Substitutions in an antibody Fv modelled against pea plastocyanin

The starting design is an antibody Fv whose heavy chain (HC) and light chain (LC) sit on adjoining surfaces of chloroplastic plastocyanin from Pisum sativum. All structures and binding effects described here are computed predictions, not measurements.

Target sequence: VEVLLGASDGGLAFVPSSLEVSAGETIVFKNNAGFPHNVVFDEDEIPAGVDASKISMPEEDLLNAPGETYSVKLDAKGTYKFYCSPHQGAGMVGQVTVN

Starting design: VH: EVQLVESGGGLVQPGGSLRLSCAASGFTFSDSNMNWVRQAPGKGLEWVGEIFDKFDSYTTHYAESVKGRFTISRDDSKNSLYLQMNSLKTEDTAVYYCARETFDYSSKKLIYNPFYPWGQGTTVTVSS VL: DIVMTQTPLSLSVTPGQPASISCKSSQSLTRKYGRTYLNWVLQKPGQSPQRLIYEASKRASGVPDRFSGSGSGTDFTLKISRVEAEDVGVYYCMQTRKGKTFGQGTKLEIK

Folding the sequences together gives this model.
């Protein structure tokens, strides 16, 4: 399953911003428009017992070029919220539901 | 040199309106998130609200104490930040500061720069 | 909202002596493998606020090395190793993790 970082018009968004996956399915976050982005899971908004640091990029790291990717597998069922660290307050957020 | 200069403060009656300006220089204003902070006489600092840059669609957030009465806007072509204050109360009497928050992408690492610089402040007095 | 609590609210220090200010937050300001969103701001008498420390322990440009910040999670400390007359003012901690919230301030005076 692929999630784009940055809309094709240059908007600072995840595309799609909401998705559902099966446990263990690989999610590929891909820099779309070349503006630097990252993917950080909100440790306050993930299933209990999940370690956000094992599924997140470090906040200072970026996918800098078009086509760069960050892949993750989510095994615990539930809803996981994620964001781009510099753009969280402005609404560059998303969620994935693991069924 | 990065600089912020507030203006537009003055004396206004309760229920009145006032518009503050914050002029920016020495940096790329359109890439910066901006904040308003106030300080009532003899009191501490209180965050008023923020506006994000154009890439974040100028998203705004407000402290609960000013929601519905204050509106933050910006004009990137004039390097200017604004605070429109309506339905003013005596509790809004304060020095109002603007402050910048940025993320710097110039290296391969994301560099965070919170609340630098601050302006010198402009005084608003709400009194009968 | 994340509540920020400073202690003490007032501090009188003999020149050359150390000073220590505590700041506690109602929620963690430290993200795992990320930044700590705790800042210290100084307002000298008659002046606007100025950034002193960011990310809990990083000194802003031009800030003397007698100022140091430490802490993580919910507990943070600002220390001045040797207080000088120019250090008088009000010190605020401020969080930028979720919204923005200031502590009440700590007034530092020379006795």
């Amino acid at each position: 399953v692929e999630v784009l970082l940055g809309a094709s018009d240059g908007g600072l968004a995840f595309v799609p911003s909401s998705l559902e996956v099966s446990a263990g399915e690989t999610i590929v976050f891909k820099n779309n428009a070349g503006f630097p982005h990252n993917v950080v899971f909100d440790e306050d908004e993930i299933p209990a017992g999940v370690d956000a640091s094992k599924i997140s990029m470090p906040e200072e790291d970026l996918l800098n070029a078009p086509g760069e990717t960050y892949s993750v597998k989510l095994d615990a069922k539930g809803t996981y919220k994620f964001y781009c660290s510099p753009h969280q307050g402005a609404g560059m957020v998303g969620q994935v539901t693991v069924n | 040199e990065v600089q912020l200069v507030e203006s537009g403060g003055g004396l206004v009656q309760p229920g009145g309106s006032l518009r503050l300006s914050c002029a920016a220089s020495g940096f790329t204003f359109s890439d910066s998130n901006m904040n308003w902070v106030r300080q009532a006489p003899g009191k501490g600092l209180e965050w008023v609200g923020e506006i994000f840059d154009k890439f974040d669609s100028y998203t705004t957030h407000y402290a609960e104490s000013v929601k519905g009465r204050f509106t933050i806007s910006r004009d990137d072509s004039k390097n200017s930040l604004y605070l429109q204050m309506n339905s003013l109360k005596t509790e809004d009497t304060a020095v109002y500061y603007c402050a910048r928050e940025t993320f710097d992408y110039s290296s391969k690492k994301l560099i965070y720069n919170p609340f630098y610089p601050w302006g010198q402040g402009t005084t608003v007095t709400v009194s009968s | 909202d994340i509540v920020m609590t400073q202690t003490p609210l007032s501090l009188s220090v003999t020149p050359g002596q150390p000073a220590s200010i505590s700041c506690k937050s109602s929620q963690s300001l430290t993200r795992k493998y990320g930044r700590t969103y705790l800042n210290w701001v100084l307002q000298k008498p008659g002046q606007s606020p100025q950034r002193l420390i960011y990310e809990a322990s990083k000194r802003a440009s031009g800030v003397p090395d007698r100022f140091s910040g430490s802490g993580s999670g919910t507990d943070f400390t600002l220390k001045i190793s040797r207080v000088e007359a120019e250090d008088v003012g009000v010190y605020y901690c401020m969080q930028t993790r979720k919204g923005k919230t200031f502590g009440q301030g700590t007034k530092l005076e020379i006795k």

Numbering is sequential along each chain and follows no antibody scheme. Binder residues carry the prefix HC or LC, and unprefixed residues belong to the target.

The HC covers a largely nonpolar surface, with CDR-H2 against Leu12, His87, Gly89 and Ala90, and CDR-H3 against Phe35, Pro36, Leu62 and Pro86. The LC faces an acidic surface, where its arginines and lysines form salt bridges with Glu43, Asp44, Asp51 and Glu59. Each trial modifies the running best, which is initially this design.

Trial 1 combines HC Ser57→Arg with LC Tyr33→Leu, and their predicted effect is to weaken binding. HC Arg57 hydrogen-bonds to the Leu12 backbone, where serine had no stable contact. LC Leu33 keeps the tyrosine's contact with Ser53 and adds Pro58 and a backbone hydrogen bond with Glu59. Nearby, HC Asp56 leaves His87 and HC His61 loses its bond to Gly89. This rearrangement may outweigh the gains, and neither substitution is kept.

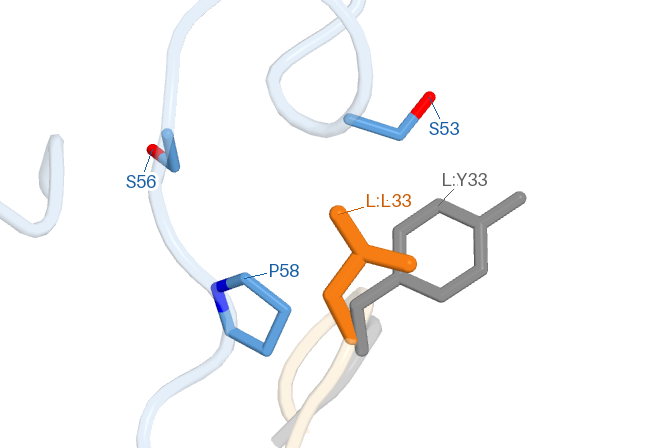
LC Tyr33→Leu beside Ser53, Ser56 and Pro58, with the old side chain gray, the new one orange and target residues blue. These views use one predicted model apiece and draw its polar contacts as dashes; a bond that most other predictions lack is treated as absent in the text.

In trial 2, carrying LC Lys32→Val, the binder probably binds worse than the running best in the model. Valine preserves the backbone hydrogen bond to Glu43 and rests against Glu43, Ala52 and Ser53, but gives up the salt bridge with Asp51. In this setting the packing may not repay that loss, so lysine stays.

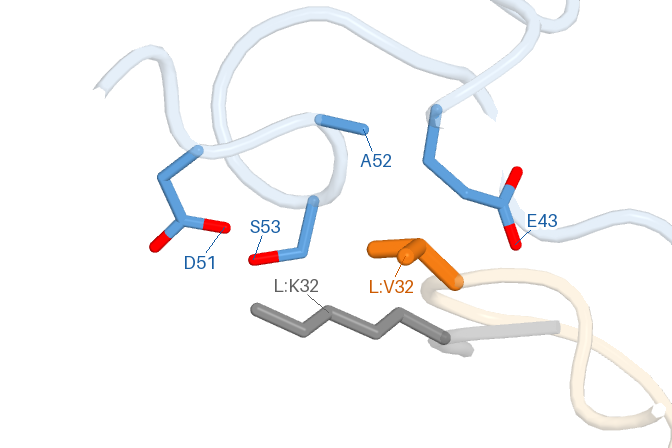
LC Lys32→Val with Glu43, Asp51, Ala52 and Ser53.

In trial 3, modelling suggests that upon HC Phe55→Tyr the binder loses much of its affinity. The phenylalanine lies against Leu12, where an added hydroxyl could be hard to accommodate. The variant cannot be placed reliably on the target, however, so the cause is uncertain, and it is dropped.

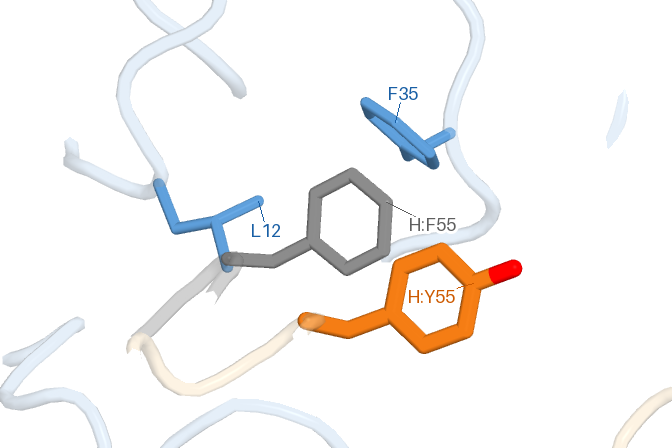
HC Phe55→Tyr with Leu12 and Phe35.

In trial 4, with HC Asp56→Ala, the binder is predicted to bind far better. Aspartate lay against His87 and Ala90 without a salt bridge or hydrogen bond, whereas alanine only grazes Leu12 and Ala90. The likely benefit is the removal of an uncompensated charge from a nonpolar surface, since stripping water from a carboxylate is costly. This variant becomes the running best.

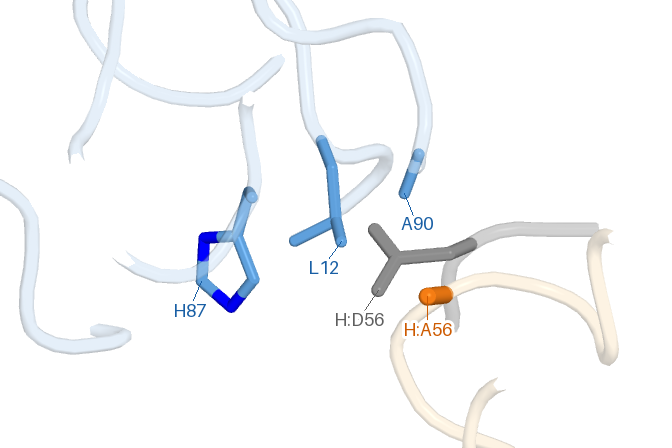
HC Asp56→Ala with Leu12, His87 and Ala90.

When trial 5 applies HC Ser57→Arg, LC Tyr33→Leu and LC Gly99→Leu, binding is expected to strengthen. HC Arg57 brushes Asp9, Gly10 and Gly11, and LC Leu33 again adds Pro58 and the backbone bond with Glu59. LC position 99 has no stable target contact before or after. Meanwhile, LC Arg31 trades its salt bridge with Glu59 for bridges with Asp42 and Asp44. Both HC Ala56 and LC Leu99 distinguish this variant from trial 1, so the reversal cannot be assigned to either. All three substitutions are carried forward.

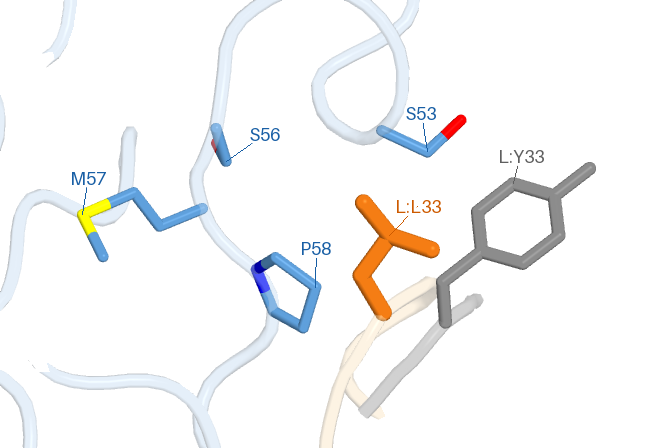
LC Tyr33→Leu with Ser53, Ser56, Met57 and Pro58.

Trial 6 tests LC Arg31→Lys, which the prediction places probably behind the running best. Arginine bridges Asp42 and Asp44 while lying against Glu43 and Glu59. Lysine pairs with Glu59 instead and hydrogen-bonds to Tyr83 and Gln88. The broad guanidinium group may span neighbouring carboxylates better than an amine can, and arginine is retained.

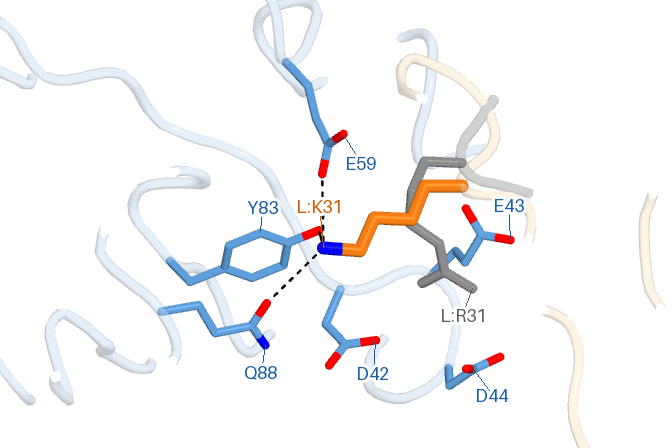
LC Arg31→Lys with Asp42, Glu43, Asp44, Glu59, Tyr83 and Gln88.

Trial 7 pairs HC Phe55→Tyr with LC Lys32→Val, and their computed effect is to strengthen binding. LC Val32 again exchanges the Asp51 salt bridge for packing on Glu43 and Ala52. At HC position 55, both old and new rings now meet Phe35, whereas the starting ring met Leu12. Neither substitution helped the starting design alone, so the intervening changes may have made room for them, or they may depend on each other. Both join the running best.

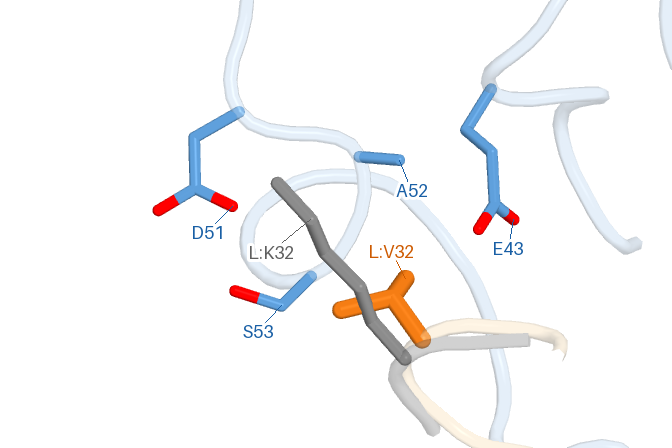
LC Lys32→Val with Glu43, Asp51, Ala52 and Ser53.

In trial 8, carrying LC Tyr37→Arg, the binder is predicted to bind far worse than the running best. Tyrosine both lies against Glu59 and hydrogen-bonds to it, while arginine bonds to the Ser85 backbone instead. HC His61 also loses Gly89. Positive charge near an acidic surface appears to be a poor replacement for a well-placed ring and hydroxyl, and tyrosine stays.

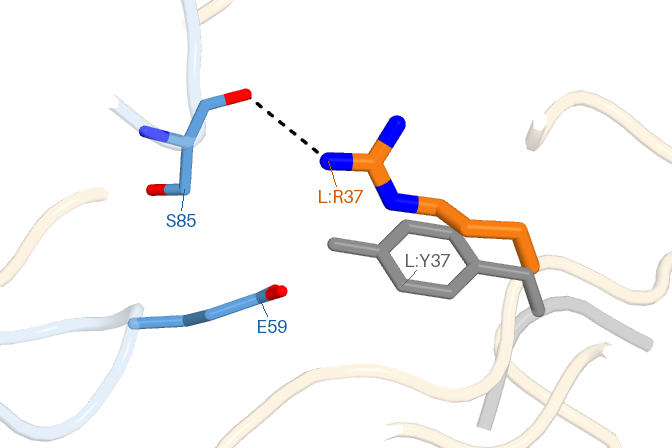
LC Tyr37→Arg with Glu59 and Ser85.

In trial 9, modelling suggests that upon HC Phe103→Leu, HC Tyr105→Met and LC Val32→Tyr, affinity falls sharply. HC Leu103 still meets Pro86. HC Met105 keeps the nonpolar contacts and adds Leu62, but touches His87 without the former hydrogen bond. LC Tyr32 gains a hydrogen bond to Ser53 and loses packing with Glu43 and Ala52. Any of the three could be responsible, and none is kept.

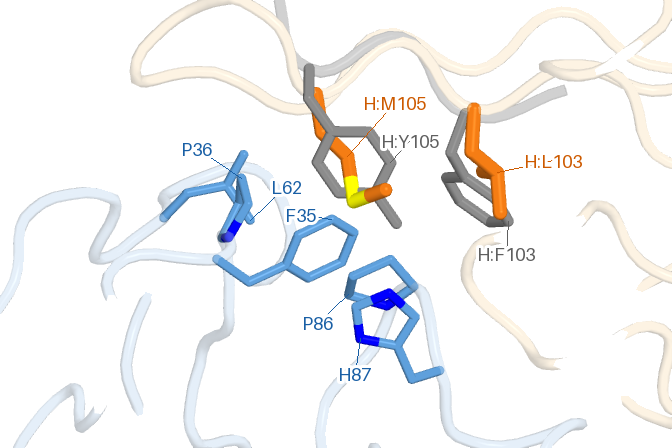
HC Tyr105→Met and HC Phe103→Leu with Phe35, Pro36, Leu62, Pro86 and His87.

In trial 10, with LC Arg31→Asp, the binder is expected to bind far worse. The arginine pairs with Asp42, Glu43 and Asp44, and no dependable bound structure emerges for its replacement. Repulsion between the new carboxylate and this acidic cluster is the likely cause. The running best is unchanged.

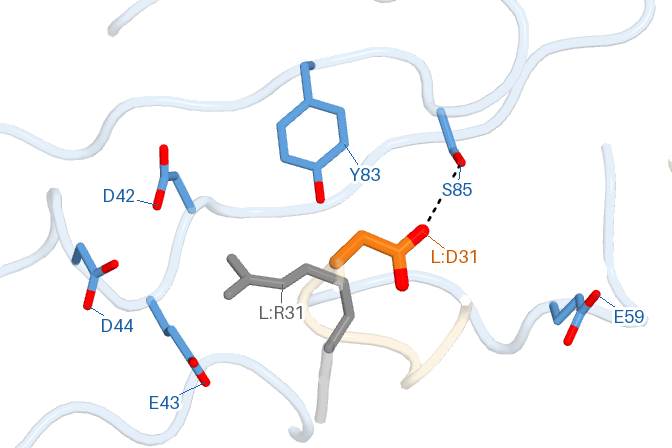
LC Arg31→Asp with Asp42, Glu43, Asp44 and Glu59.

When trial 11 applies HC Arg57→Tyr, predicted binding weakens greatly. Arginine by now forms a salt bridge with Asp9, which tyrosine replaces with packing against Gly11 and Leu12. HC Tyr105 also loses its hydrogen bond to His87. In this background the edge of the site seems to favor a charge pair over a ring, and arginine remains.

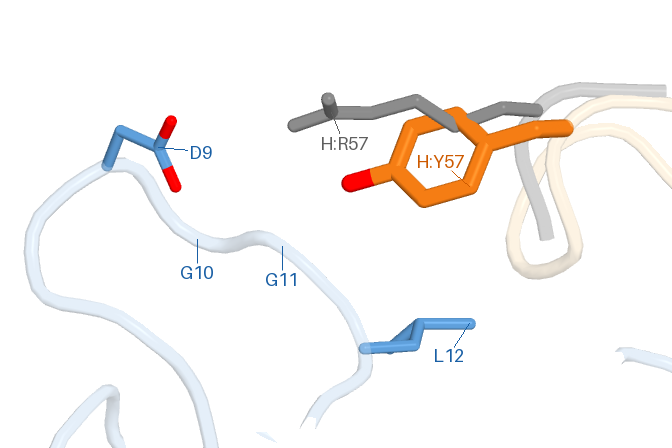
HC Arg57→Tyr with Asp9, Gly10, Gly11 and Leu12.

Trial 12 tests HC Leu110→Tyr with LC Gly34→Tyr, and the pair is computed to fall far behind the running best. HC Tyr110 retains leucine's contacts with Glu60, Leu62 and Pro86 and adds hydrogen bonds to Ser85 and the Glu59 backbone. LC Tyr34 reaches Pro58 and Glu60, where glycine only skimmed Glu59. Yet HC Thr59 and HC His61 lose Ala90 and Gly89, suggesting that the added bulk shifts how the Fv sits. Both substitutions are dropped.

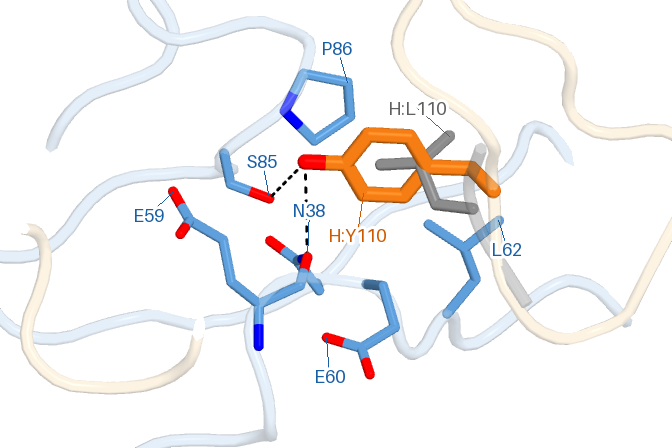
HC Leu110→Tyr with Glu59, Glu60, Leu62, Ser85 and Pro86.

Trial 13 makes HC Thr59→Trp, whose predicted effect is to leave binding about as it is. Both side chains rest on Ala90, so the larger ring apparently finds little more to engage. HC Arg57 exchanges its Asp9 salt bridge for a bond to that residue's backbone. Threonine is retained.

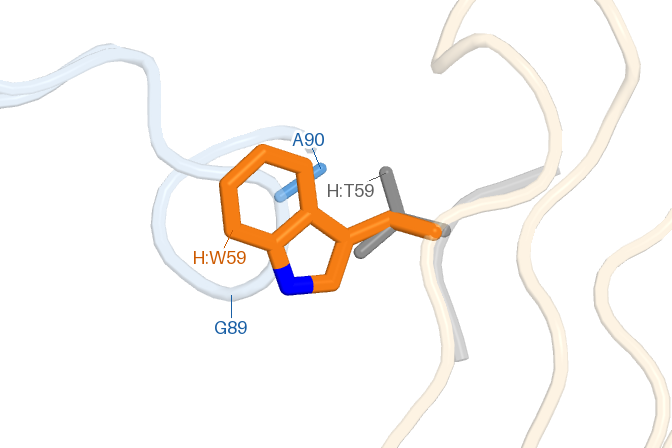
HC Thr59→Trp with Gly89 and Ala90.

In trial 14, carrying HC Tyr105→Leu, the binder is modelled to bind slightly better than the running best. Leucine gives up the hydrogen bond to His87 but keeps Phe35, Pro36 and Pro86 and adds Leu62. Nonpolar fit seems sufficient here to offset the missing bond, and the substitution is carried forward.

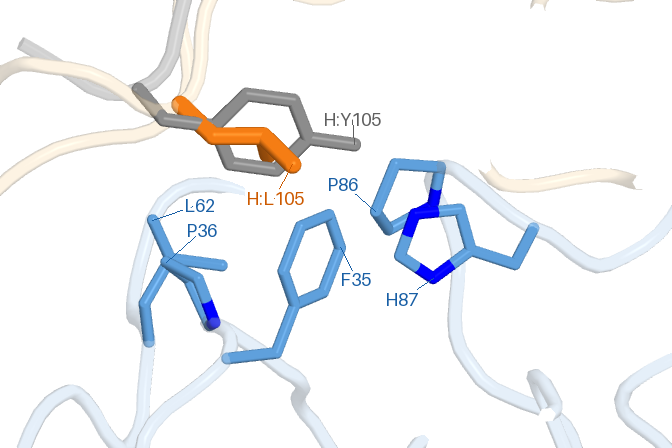
HC Tyr105→Leu with Phe35, Pro36, Leu62, Pro86 and His87.

In trial 15, modelling suggests that upon LC Arg31→Lys the updated binder loses affinity. Lysine again abandons Asp42 and Asp44, pairing with Glu59 and bonding to Gln88. This supports the tentative reading of trial 6, that arginine's shape matters as well as its charge. Arginine stays.

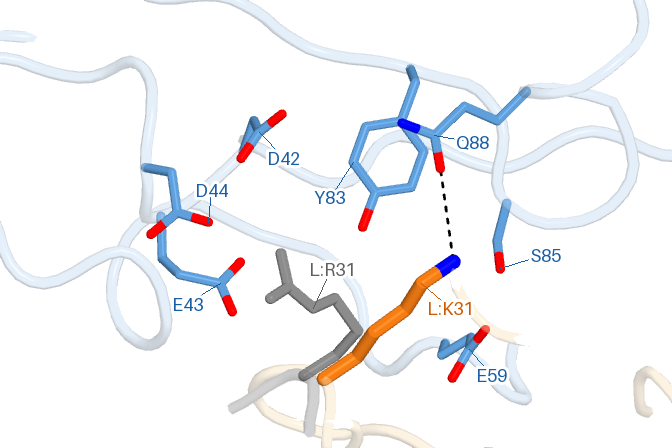
LC Arg31→Lys with Asp42, Glu43, Asp44, Glu59 and Gln88.

In trial 16, with HC Lys108→Thr, the binder is predicted to bind far worse. Either residue makes only glancing contact with Glu60, Leu62 and Asn64, so the local contacts do not explain the result. HC Tyr55 and HC Leu105 both lose Phe35, which may indicate a shift of the loops. Lysine is kept.

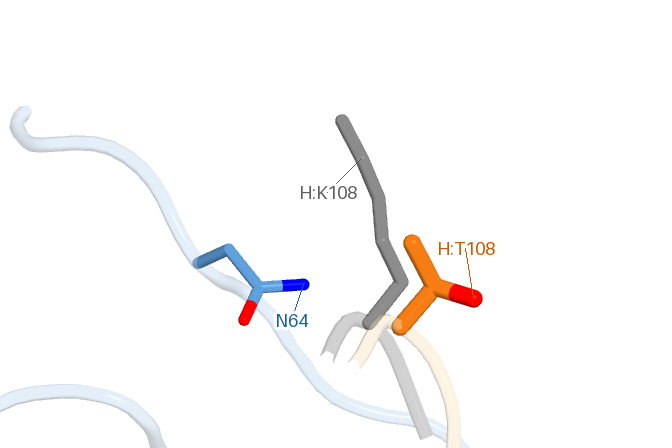
HC Lys108→Thr with Asn64.

When trial 17 applies LC Val32→Asn, binding is expected to weaken. Asparagine stays against Ala52 and Ser53 and hydrogen-bonds to Ser56 and the Phe41 backbone, but loses both the packing and the backbone bond with Glu43. Neighbouring LC Arg31 also leaves Asp42 and Asp44. The new polar contacts may draw the loop out of position, and valine remains.

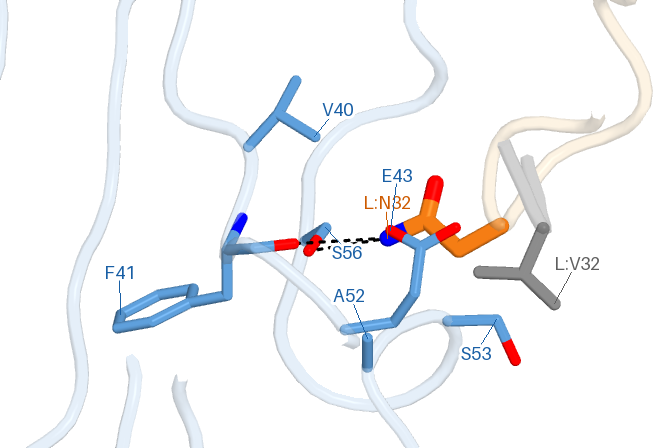
LC Val32→Asn with Phe41, Glu43, Ala52, Ser53 and Ser56.

Trial 18 tests LC Val32→Pro, which is predicted to come out behind the running best. Proline preserves the packing against Glu43, Ala52 and Ser53, but it has no amide hydrogen, and the backbone bond to Glu43 disappears. That loss, shared with asparagine, plausibly explains the result. Valine stays.

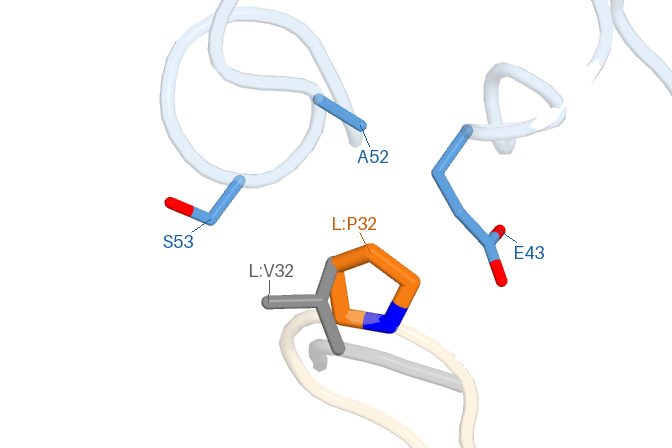
LC Val32→Pro with Glu43, Ala52 and Ser53.

Trial 19 combines HC Leu105→Tyr with HC Ser106→Gly, and their computed effect is to leave binding about the same. Tyrosine regains the His87 hydrogen bond and loses Leu62, while HC position 106 has no stable contact in either form. The tie fits the small difference between leucine and tyrosine in trial 14, and neither substitution is adopted.

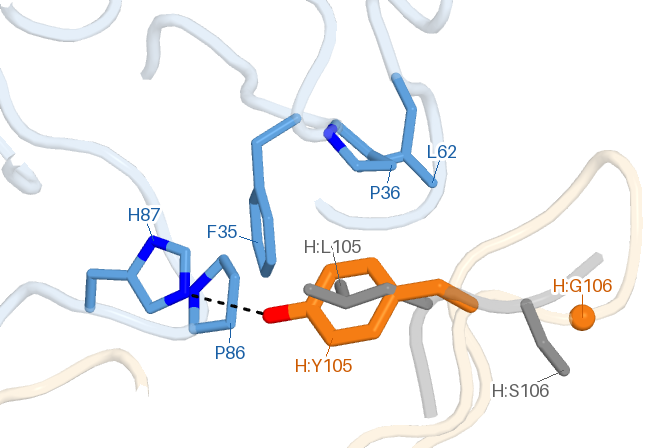
HC Leu105→Tyr and HC Ser106→Gly with Phe35, Pro36, Leu62, Pro86 and His87.

The best design overall is that of trial 14, which has a confidently modelled interface and is predicted to bind far better than the start. It carries HC Phe55→Tyr, HC Asp56→Ala, HC Ser57→Arg, HC Tyr105→Leu, LC Lys32→Val, LC Tyr33→Leu and LC Gly99→Leu.

Final design: VH: EVQLVESGGGLVQPGGSLRLSCAASGFTFSDSNMNWVRQAPGKGLEWVGEIFDKYARYTTHYAESVKGRFTISRDDSKNSLYLQMNSLKTEDTAVYYCARETFDLSSKKLIYNPFYPWGQGTTVTVSS VL: DIVMTQTPLSLSVTPGQPASISCKSSQSLTRVLGRTYLNWVLQKPGQSPQRLIYEASKRASGVPDRFSGSGSGTDFTLKISRVEAEDVGVYYCMQTRKLKTFGQGTKLEIK

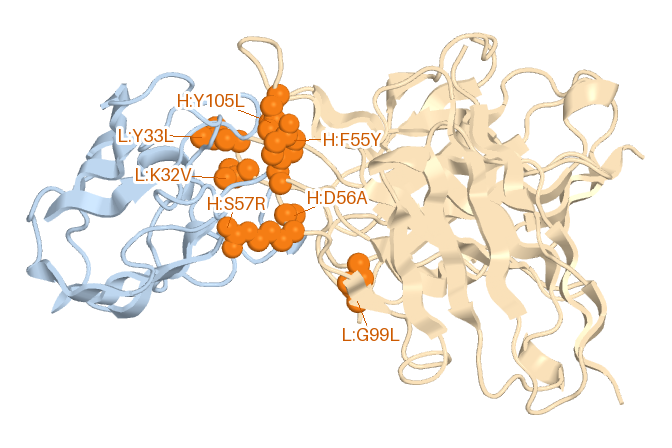
The final complex, with the target pale blue, the binder pale orange and side chains that differ from the start as orange spheres.

The predictions favor a binder that meets plastocyanin's nonpolar surface with uncharged side chains and its acidic surroundings with well-placed positive charges. On the nonpolar side, this means a small neutral residue at HC 56, leucine or tyrosine at HC 105, and retained packing from HC Phe52, HC Tyr55, HC Phe103 and HC Leu110. On the acidic side, they favor arginine at LC 31 for Asp42 and Asp44, arginine at HC 57 near Asp9, tyrosine at LC 37 for Glu59, and lysine at HC 108 despite its light contact. LC Val32 and LC Leu33 combine compact packing with backbone hydrogen bonds, although each was favored only alongside other changes. The predictions argue against carboxylates at HC 56 or LC 31, residues at LC 32 that lose the backbone bond to Glu43, and bulky rings introduced together at HC 110 and LC 34, even though these add local contacts.